User: The target is a SAM-dependent methyltransferase, with this sequence: MRRVSADVPGSRFAAGGADPYTRMLEGGRDGVLQLRRLTNGEIAEEWNFVALGGSADRDDLAALGAAEGPVLDVGCGPGRMVRAAAERSSAAMGIDVSPAAVRRARAEGTPALERSIFDRLPLEGRWRTVLLMDGNIGIGGDPRALLLRCHDLLAPEGRIVVETDADRDLDERSLFTVVDAAGRESDAFPWARAGWRTVVRAARDAGFSGAAHVRSGSRHFVTAAVPRRRPTRTAAPATATAAIQSPASTRG

The starting nanobody, numbered sequentially along its chain, is: EVQLVESGGGLVQPGGSLRLSCTTSTSIFFESTMGWYRQAPGKQRELVASIDLIGFTKYADSMKGRFTISRDNARNTVFLEMNNLTTEDTAVYYCNAKRFTSSPKDEPYWGQGTQVTVSS

Structure prediction before any mutation:
């Protein structure tokens, strides 16, 4: 059974505390991480992480499709989607806030930067595809703010591909921790969980057009595009809002 | 300490080919625009080619079509393939790295240089 799962103002996905995500990555062993809701202690999600990165599977490749480069994989983890895009002759790079994830990706030859999506990035306004796989729509705890930032990163007609929860109406924002099988637990961080109807609405609100739900096997995705802009438009979208919201998050 | 290690220079006949290599640390390689510059005797150092973090390339106009820059991310190595060499290509060739986070005032990293000599 495949679990989807896997960054804030000052707080990051799975960061701090006993630091279970870093320990798993540095140990080089696959493992299970659980997303625990802080308010009631319940497990909201389980993730099967591949510490060495693994390979993109059929559903990953379907979601990637004929994506135009350059491709940015947000919360790239050890880099499977970056490698998949590169194998299809797309220029690609990942970002992740976990130093351990970035080191793991680079050890496999995968281009990755240790950076939040809310910090300055290379190629702002020129990306052709932005990926939010493995529940990374949850980064920052506010899907609308995250998608506004993605819109700023993309060229006109550039696309997002967002993996969503199977519960199409899920719309949760909360504080969570990550716990491993040994009971090691991170500090709390804001995160969001969203189904495809929620993501379609958030994408439209962020200025994307053509938002569409796509299913592959048991996995669900939303694709959408930045509208074509006329040449007289010069103002950048409001990046100051994104700079107020510091990051979280990673995936396997 | 950052080191850019060049190899592949040497003596070649006009019309010949050479491949230069430059290897560096993982952090420099994945965080930098990598490039090749050259300096002939009595001339200023000039850009030959560069390749950015994502793989986009630039070439000086006079080298376009004859020279190809590429990167091998698995080996932290950037290459310069030089074809149809002429005596005017004789120079010391330098590997260069400029990190994405560097300010315009920061000095880029330079290799020691490798000599390319094109003569009969």
């Amino acid at each position: 059974m495949r679990r989807v799962s896997a960054d804030v103002p000052g707080s990051r996905f799975a960061a701090g505390g006993a630091d279970p995500y870093t320990r798993m990555l540095e140990g080089g062993r696959d493992g299970v991480l659980q997303l625990r809701r802080l308010t009631n202690g319940e497990i909201a999600e389980e993730w099967n992480f591949v510490a060495l990165g693994g390979s993109a599977d059929r559903d990953d490749l379907a979601a990637l499709g004929a994506a135009e480069g350059p491709v940015l994989d947000v919360g790239c983890g050890p880099g499977r989607m970056v490698r998949a895009a590169a194998e299809r002759s797309s220029a690609a790079m990942g970002i992740d806030v976990s130093p351990a994830a970035v080191r793991r990706a680079r050890a496999e030859g995968t281009p990755a930067l240790e950076r939040s999506i809310f910090d300055r990035l290379p190629l702002e306004g020129r990306w052709r595809t932005v990926l939010l796989m493995d529940g990374n729509i949850g980064i920052g705890g506010d899907p609308r703010a995250l998608l506004l930032r993605c819109h700023d990163l993309l060229a006109p007609e550039g696309r997002i591909v967002v993996e969503t929860d199977a519960d199409r109406d899920l719309d949760e924002r909360s504080l969570f921790t990550v716990v491993d099988a040994a009971g090691r637990e991170s500090d709390a961080f804001p995160w969001a969980r969203a189904g495809w109807r929620t993501v379609v609405r958030a994408a439209r609100d962020a200025g994307f057009s053509g938002a569409a739900h796509v299913r592959s096997g048991s996995r669900h995705f939303v694709t959408a595009a930045v509208p074509r802009r006329r040449p007289t438009r010069t103002a950048a979208p409001a990046t100051a809002t994104a700079a107020i919201q510091s990051p979280a998050s990673t995936r396997g | 300490e950052v080191q850019l290690v060049e190899s592949g220079g040497g003596l070649v006949q006009p019309g010949g080919s050479l491949r230069l290599s430059c290897t560096t640390s993982t952090s420099i390689f994945f965080e930098s625009t990598m490039g090749w510059y050259r300096q002939a005797p009595g001339k200023q150092r000039e850009l030959v080619a560069s390749i950015d973090l994502i793989g986009f390339t630039k070439y000086a106009d006079s080298m376009k079509g004859r020279f190809t820059i590429s990167r091998d991310n698995a080996r932290n190595t950037v290459f310069l393939e030089m074809n149809n060499l002429t005596t005017e290509d004789t120079a010391v060739y330098y590997c260069n790295a400029k990190r994405f986070t560097s300010s315009p005032k920061d000095e880029p990293y330079w290799g020691q240089g490798t000599q390319v000599t094109v003569s009969s």

The structures and binding effects here are model predictions, and experiments might show something different.

What does Ser27Ala + Glu31Tyr do? In the nanobody's CDR1, Ser27 grazes target Arg106, while Glu31 lies against that arginine and forms a salt bridge with it.

Advisor: Predicted affinity decreases sharply, and the mutant has no reliable pose. Tyrosine cannot replace the negative charge facing target Arg106, a plausible cause, though the two mutations cannot be judged separately.

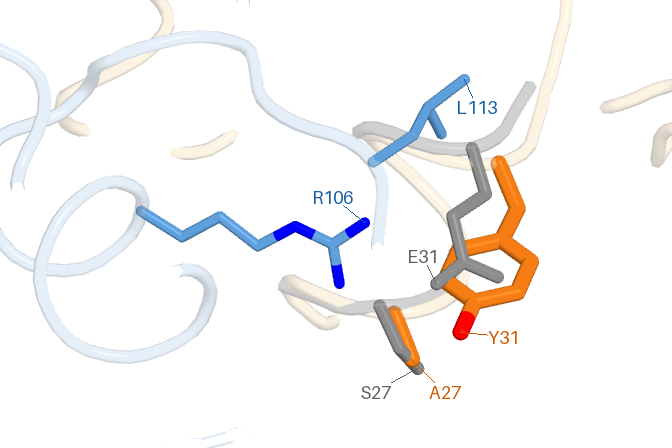
Ser27Ala + Glu31Tyr overlaid on the earlier pose near target Arg106 and Leu113, with old side chains gray, new ones orange and target residues blue. Only one of the repeated predictions is pictured each time, with dashes for its possible hydrogen bonds; the text counts only contacts that most of the models share.

User: What about Ile54Val + Phe56Asn in CDR2? Ile54 rests on target Ala91, Met93, Leu123 and Trp127, and Phe56 on target Pro70 and Leu123.

Advisor: This brings a predicted gain and becomes the best design so far. Val54 keeps all of isoleucine's partners and adds target Ala92, while Asn56 makes no lasting contact. The nanobody's Glu31 also reaches target Leu113. The smaller valine may settle better into this hydrophobic patch, but either mutation could be responsible.

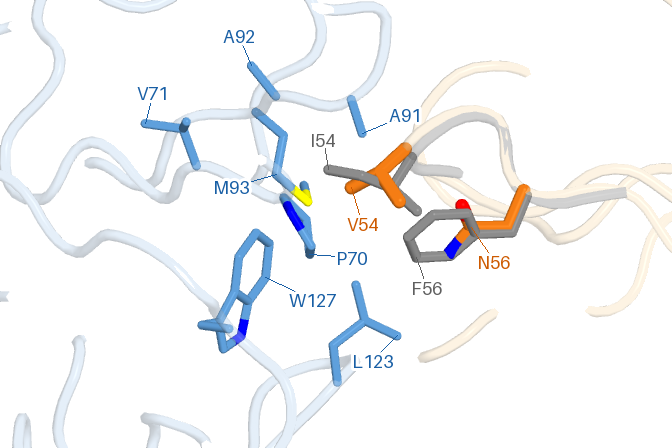
Ile54Val + Phe56Asn with target Pro70, Ala91, Ala92, Met93, Leu123 and Trp127.

User: In that design, CDR2's Leu53 sits against target Pro122. How does Leu53Tyr fare?

Advisor: There is a large predicted loss, with no dependable placement of the nanobody. A long, rigid ring with a polar tip may not fit where leucine does.

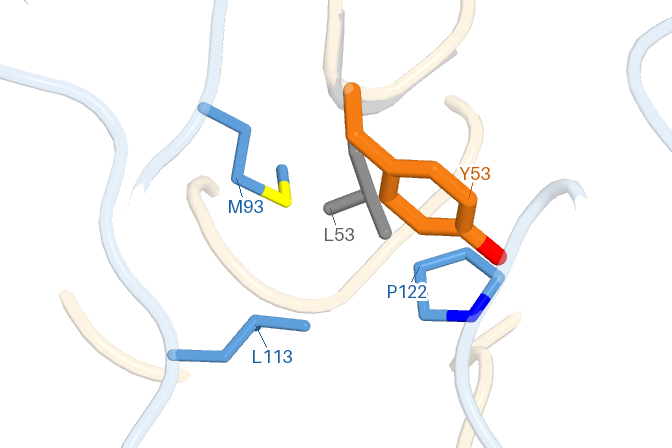
Leu53Tyr beside target Met93, Leu113 and Pro122.

User: And Ser102Asp in CDR3, where the serine only brushes target Arg120?

Advisor: Predicted affinity increases, making this the best design so far. Asp102 also just brushes that arginine, so direct contacts do not explain the gain. A negative charge may suit the area around target Arg115 and Arg120.

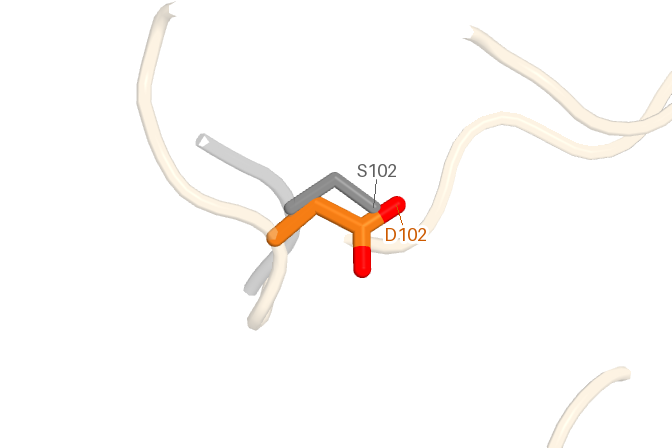
Ser102Asp, with no target residue close enough to be drawn.

User: Phe100, also in CDR3, lies against target Arg115, Arg120, Leu121 and Pro122, and its backbone hydrogen-bonds to Arg120. What happens with Phe100Leu?

Advisor: The predicted loss is large, and no convincing pose emerges. Leucine is still hydrophobic, but it probably lacks the broad, flat face needed to cover the target's proline and arginine side chains.

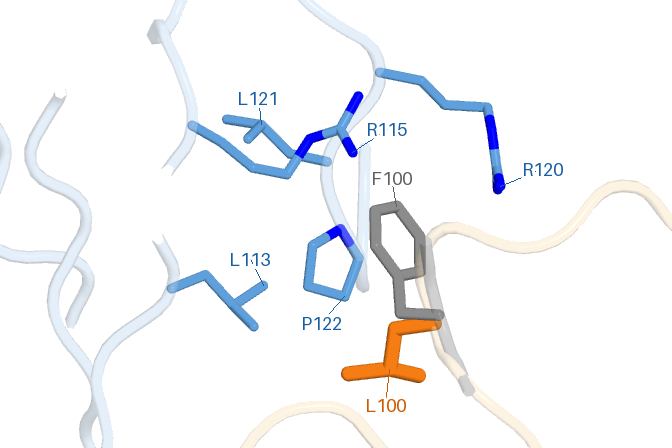
Phe100Leu overlaid on the earlier pose, with target Arg115, Arg120, Leu121 and Pro122.

User: How does Leu53Phe compare, again replacing the leucine that touches target Pro122?

Advisor: Predicted affinity decreases steeply. Phe53 touches target Met93, Pro122, Leu123 and Trp127, while the nanobody's Val54 loses Met93. The ring seems to intrude on its neighbor's patch, so reaching more residues need not mean a better fit. Since tyrosine also fares badly, the trouble is probably bulk more than the hydroxyl.

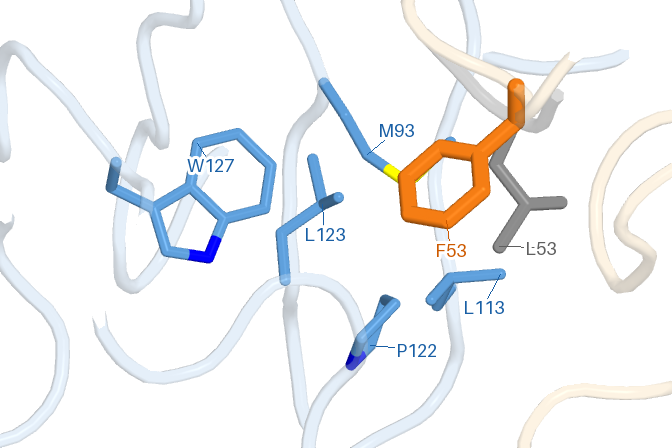
Leu53Phe among target Met93, Leu113, Pro122, Leu123 and Trp127.

User: CDR1's Phe30 covers target Arg106, Gly109 and Pro111. What is the effect of Phe30Gln?

Advisor: It causes a large predicted loss and leaves the pose uncertain. An aromatic ring can lie flat over glycine and proline where the target's helix gives way to a loop, and a flexible, polar glutamine is likely a poor substitute.

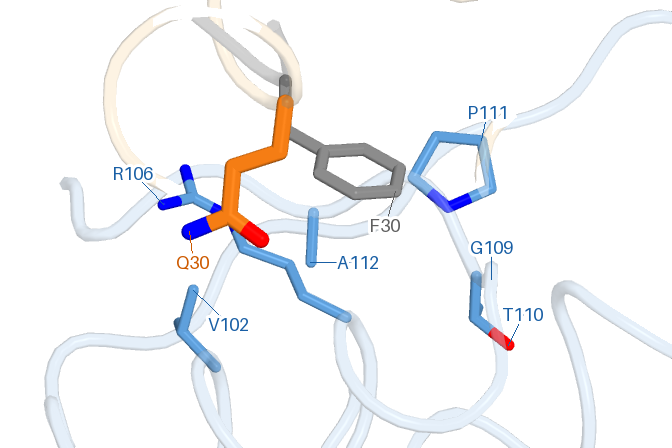
Phe30Gln overlaid on the earlier pose, with target Arg106, Gly109, Thr110 and Pro111.

User: Asn56 in CDR2 makes only glancing contact with target Ala91. What does Asn56Leu give?

Advisor: It gives a predicted gain, so the best design so far now carries Val54, Leu56 and Asp102. Leu56 likewise only skims target Ala91, which leaves the gain unexplained by its contacts. A nonpolar side chain may be more comfortable at the rim of the hydrophobic patch.

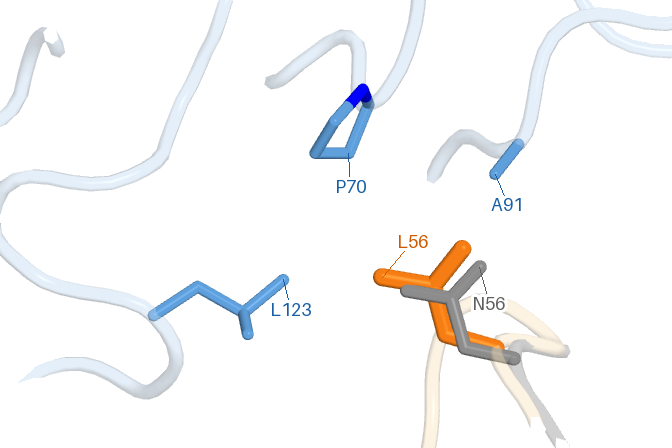
Asn56Leu near target Pro70, Ala91 and Leu123.

User: Consider Phe30Tyr + Val54Gly. Phe30 touches target Arg106, Gly109 and Pro111, and Val54 touches target Ala91, Ala92, Met93, Leu123 and Trp127.

Advisor: Predicted affinity decreases greatly. Tyr30 keeps target Arg106 and Pro111 but loses Gly109, and Gly54 retains only a faint touch on Ala91. The nanobody's Thr26 and Glu31 stop packing against target Arg106, and Glu31 leaves Leu113. Emptying the hydrophobic patch is a likely cause, though the tyrosine may contribute.

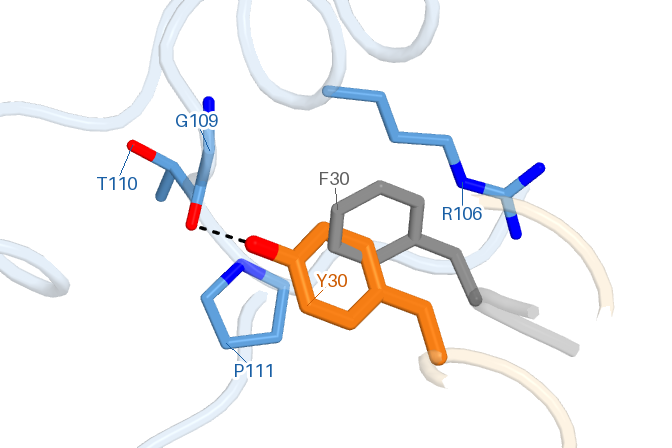
The Phe30Tyr mutation of this pair, with target Arg106, Gly109, Thr110 and Pro111.

User: In the best design so far, Leu53 now contacts target Met93 and Leu113. What about Leu53Glu?

Advisor: The result is a predicted loss, milder than with the aromatic replacements. Glu53 keeps only target Met93. In CDR3, Phe100 trades its packing on target Arg120 for a backbone hydrogen bond, and Asp102 loses a salt bridge that it makes with target Arg115 in the best design so far. Glutamate may be slim enough to fit, but its charge is probably ill suited to these nonpolar neighbors.

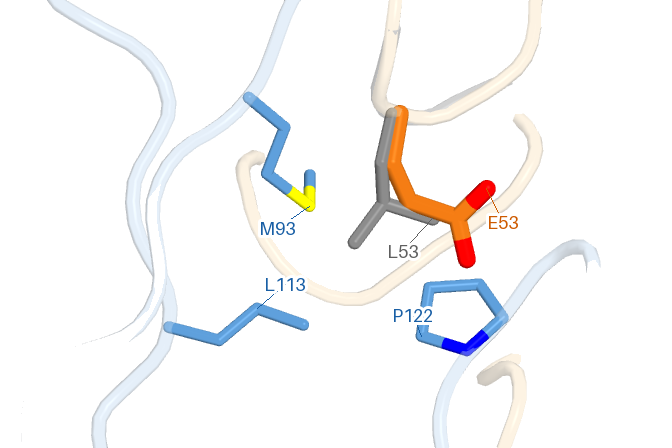
Leu53Glu beside target Met93, Leu113 and Pro122.

User: What does Phe100Trp do to the position facing target Arg115, Arg120, Leu121 and Pro122?

Advisor: Predicted affinity is essentially unchanged, and Phe100 stays. Trp100 keeps those partners and adds target Leu113, but the nanobody's Asp102 loses its salt bridge to target Arg115. These effects may cancel. Set beside the leucine mutant, this suggests that the site wants an aromatic ring and has room for a larger one.

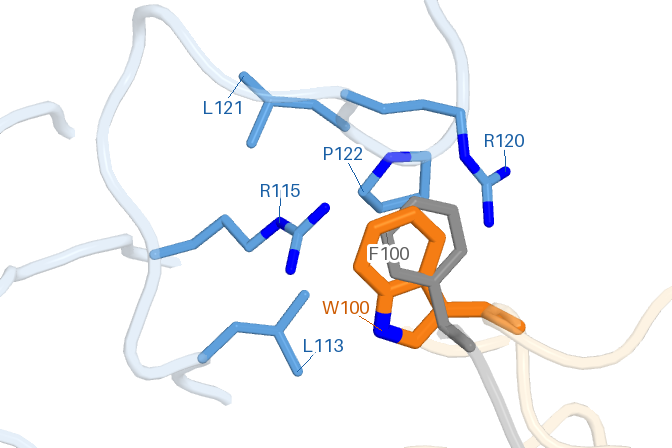
Phe100Trp with target Leu113, Arg115, Arg120, Leu121 and Pro122.

User: Glu31 packs against target Arg106 and Leu113 and pairs with the arginine's charge. How does Glu31Asp turn out?

Advisor: There is no clear predicted gain or loss, so Glu31 is retained. The shorter Asp31 gives up the packing but preserves the salt bridge to target Arg106. Charge therefore seems to matter more here than side-chain length.

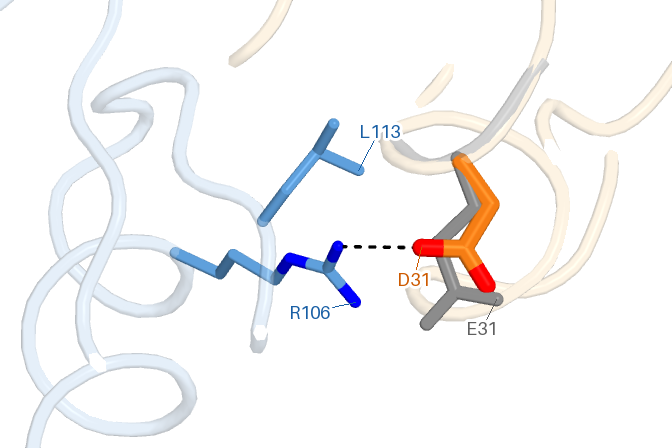
Glu31Asp near target Arg106 and Leu113, with the earlier nanobody overlaid on the new pose.

User: And Phe30Asp + Asp102Glu? Phe30 lies over target Arg106, Gly109 and Pro111, while Asp102 forms its salt bridge with target Arg115.

Advisor: A large predicted loss follows. The nanobody adopts a different pose, in which neither new residue holds a steady contact. Removal of the ring at position 30 could be enough, given the glutamine mutant, so this says little about glutamate at 102.

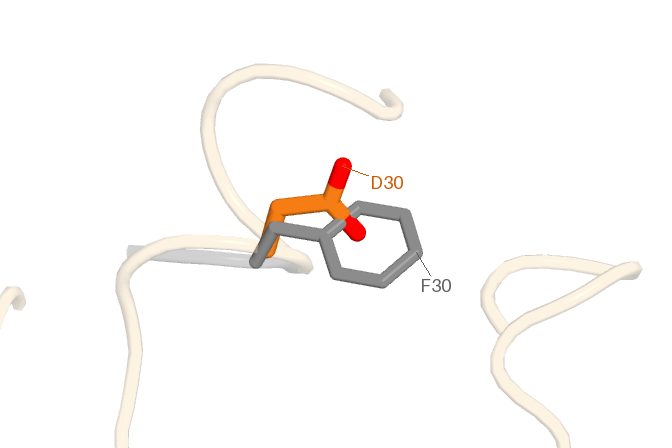
The Phe30Asp mutation of this pair, with the earlier nanobody overlaid on the new pose and no target residue close enough to be drawn.

User: What about Glu31Tyr + Asp102Thr? Glu31 touches target Leu113 and forms a salt bridge with Arg106, and Asp102 forms one with target Arg115.

Advisor: Predicted affinity decreases markedly, and no trustworthy pose is found. Both acidic partners for the target's arginines are gone. Each mutant containing Tyr31 fares badly, which casts suspicion on it, but neither tests it alone.

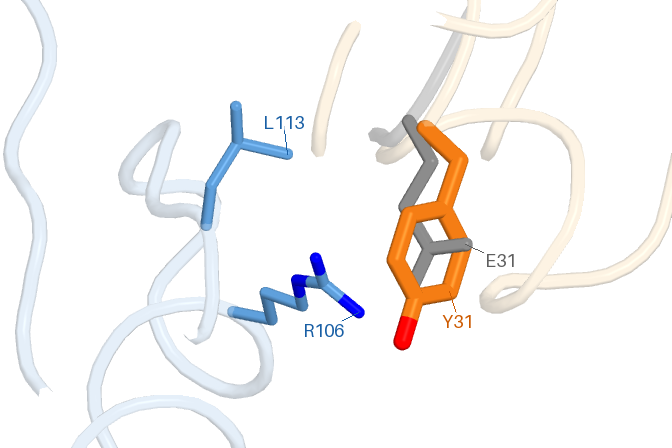
The Glu31Tyr mutation of this pair, overlaid on the earlier pose near target Arg106 and Leu113.

User: Val54 nestles among target Ala91, Ala92, Met93, Leu123 and Trp127. What happens with Val54Asp?

Advisor: The mutant shows a large predicted loss and cannot be placed with confidence. Aspartate is close to valine in size, so the likely cost is burying a charge among nonpolar side chains that cannot compensate for it.

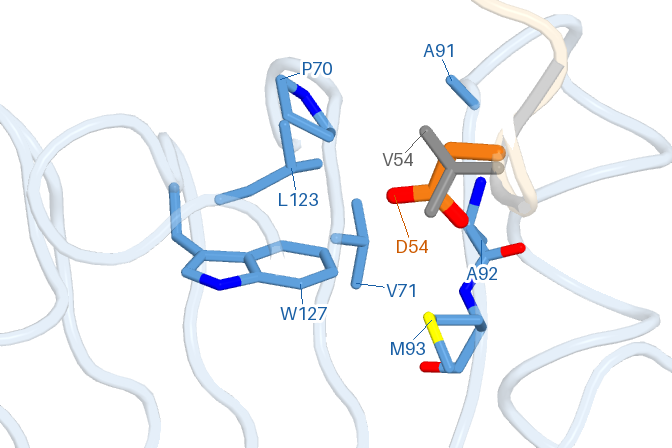
Val54Asp overlaid on the earlier pose, with target Ala91, Ala92, Met93, Leu123 and Trp127.

User: How does Phe30Gln fare now that Leu56 is present? Phe30 still rests on target Arg106, Gly109 and Pro111.

Advisor: Predicted affinity again decreases sharply. The pose changes, and Gln30 finds no stable contact with the target. The same outcome in both backgrounds supports the idea that the ring helps anchor the nanobody.

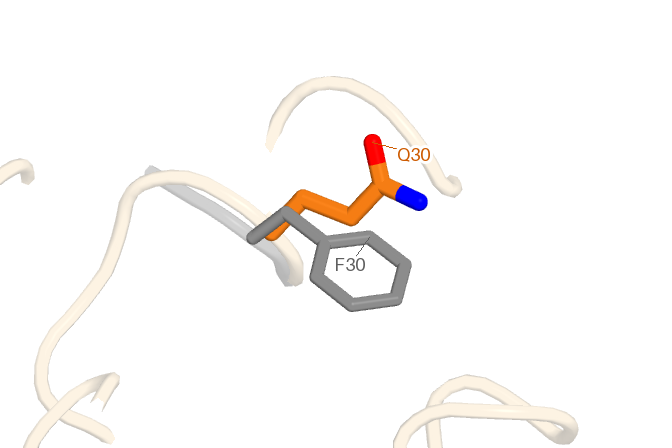
Phe30Gln, with the earlier nanobody overlaid on the new pose and no target residue close enough to be drawn.

User: Which design is best overall?

Advisor: It carries Ile54Val + Phe56Leu + Ser102Asp relative to the start, with a large predicted gain in affinity and a confidently modelled interface. Its sequence is: EVQLVESGGGLVQPGGSLRLSCTTSTSIFFESTMGWYRQAPGKQRELVASIDLVGLTKYADSMKGRFTISRDNARNTVFLEMNNLTTEDTAVYYCNAKRFTDSPKDEPYWGQGTQVTVSS

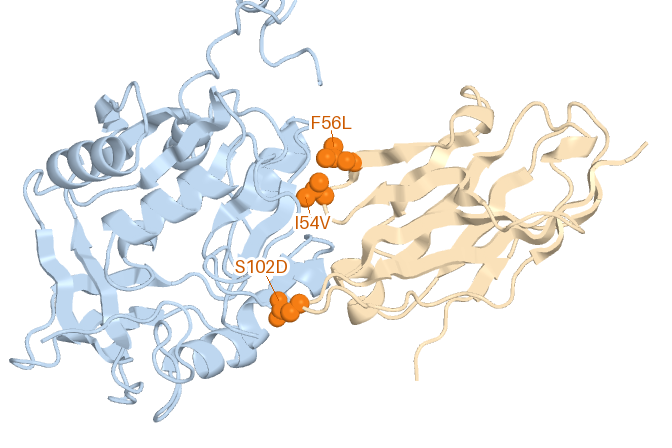
The whole final complex, with the target pale blue, the nanobody pale orange and the side chains that differ from the start shown as orange spheres.

User: What does this target want from a binder?

Advisor: The predictions favor aromatic rings at two nanobody positions: phenylalanine at 30, over target Arg106, Gly109 and Pro111, and phenylalanine or tryptophan at 100, against target Arg115, Arg120, Leu121 and Pro122. In CDR2 they favor modest aliphatic side chains, with Leu53 on target Met93 and Leu113, and Val54 in the patch running from target Ala91 and Met93 to Leu123 and Trp127. At the rim, leucine does better than asparagine at 56.

Acidic residues suit the target's arginines, with glutamate or aspartate at 31 for Arg106 and aspartate at 102 for Arg115. The nanobody's Thr26 also touches target Arg106, while its framework Asn73 and its Thr101 make backbone-mediated hydrogen bonds with target Gly109 and Arg120, respectively, though none of these three is tested by mutation.

The predictions argue against aromatic bulk at 53, negative charge at 53 or 54, and giving up the ring at 30 or 100. Glycine at 54 and tyrosine at 31 also look risky, although both appear only alongside other mutations.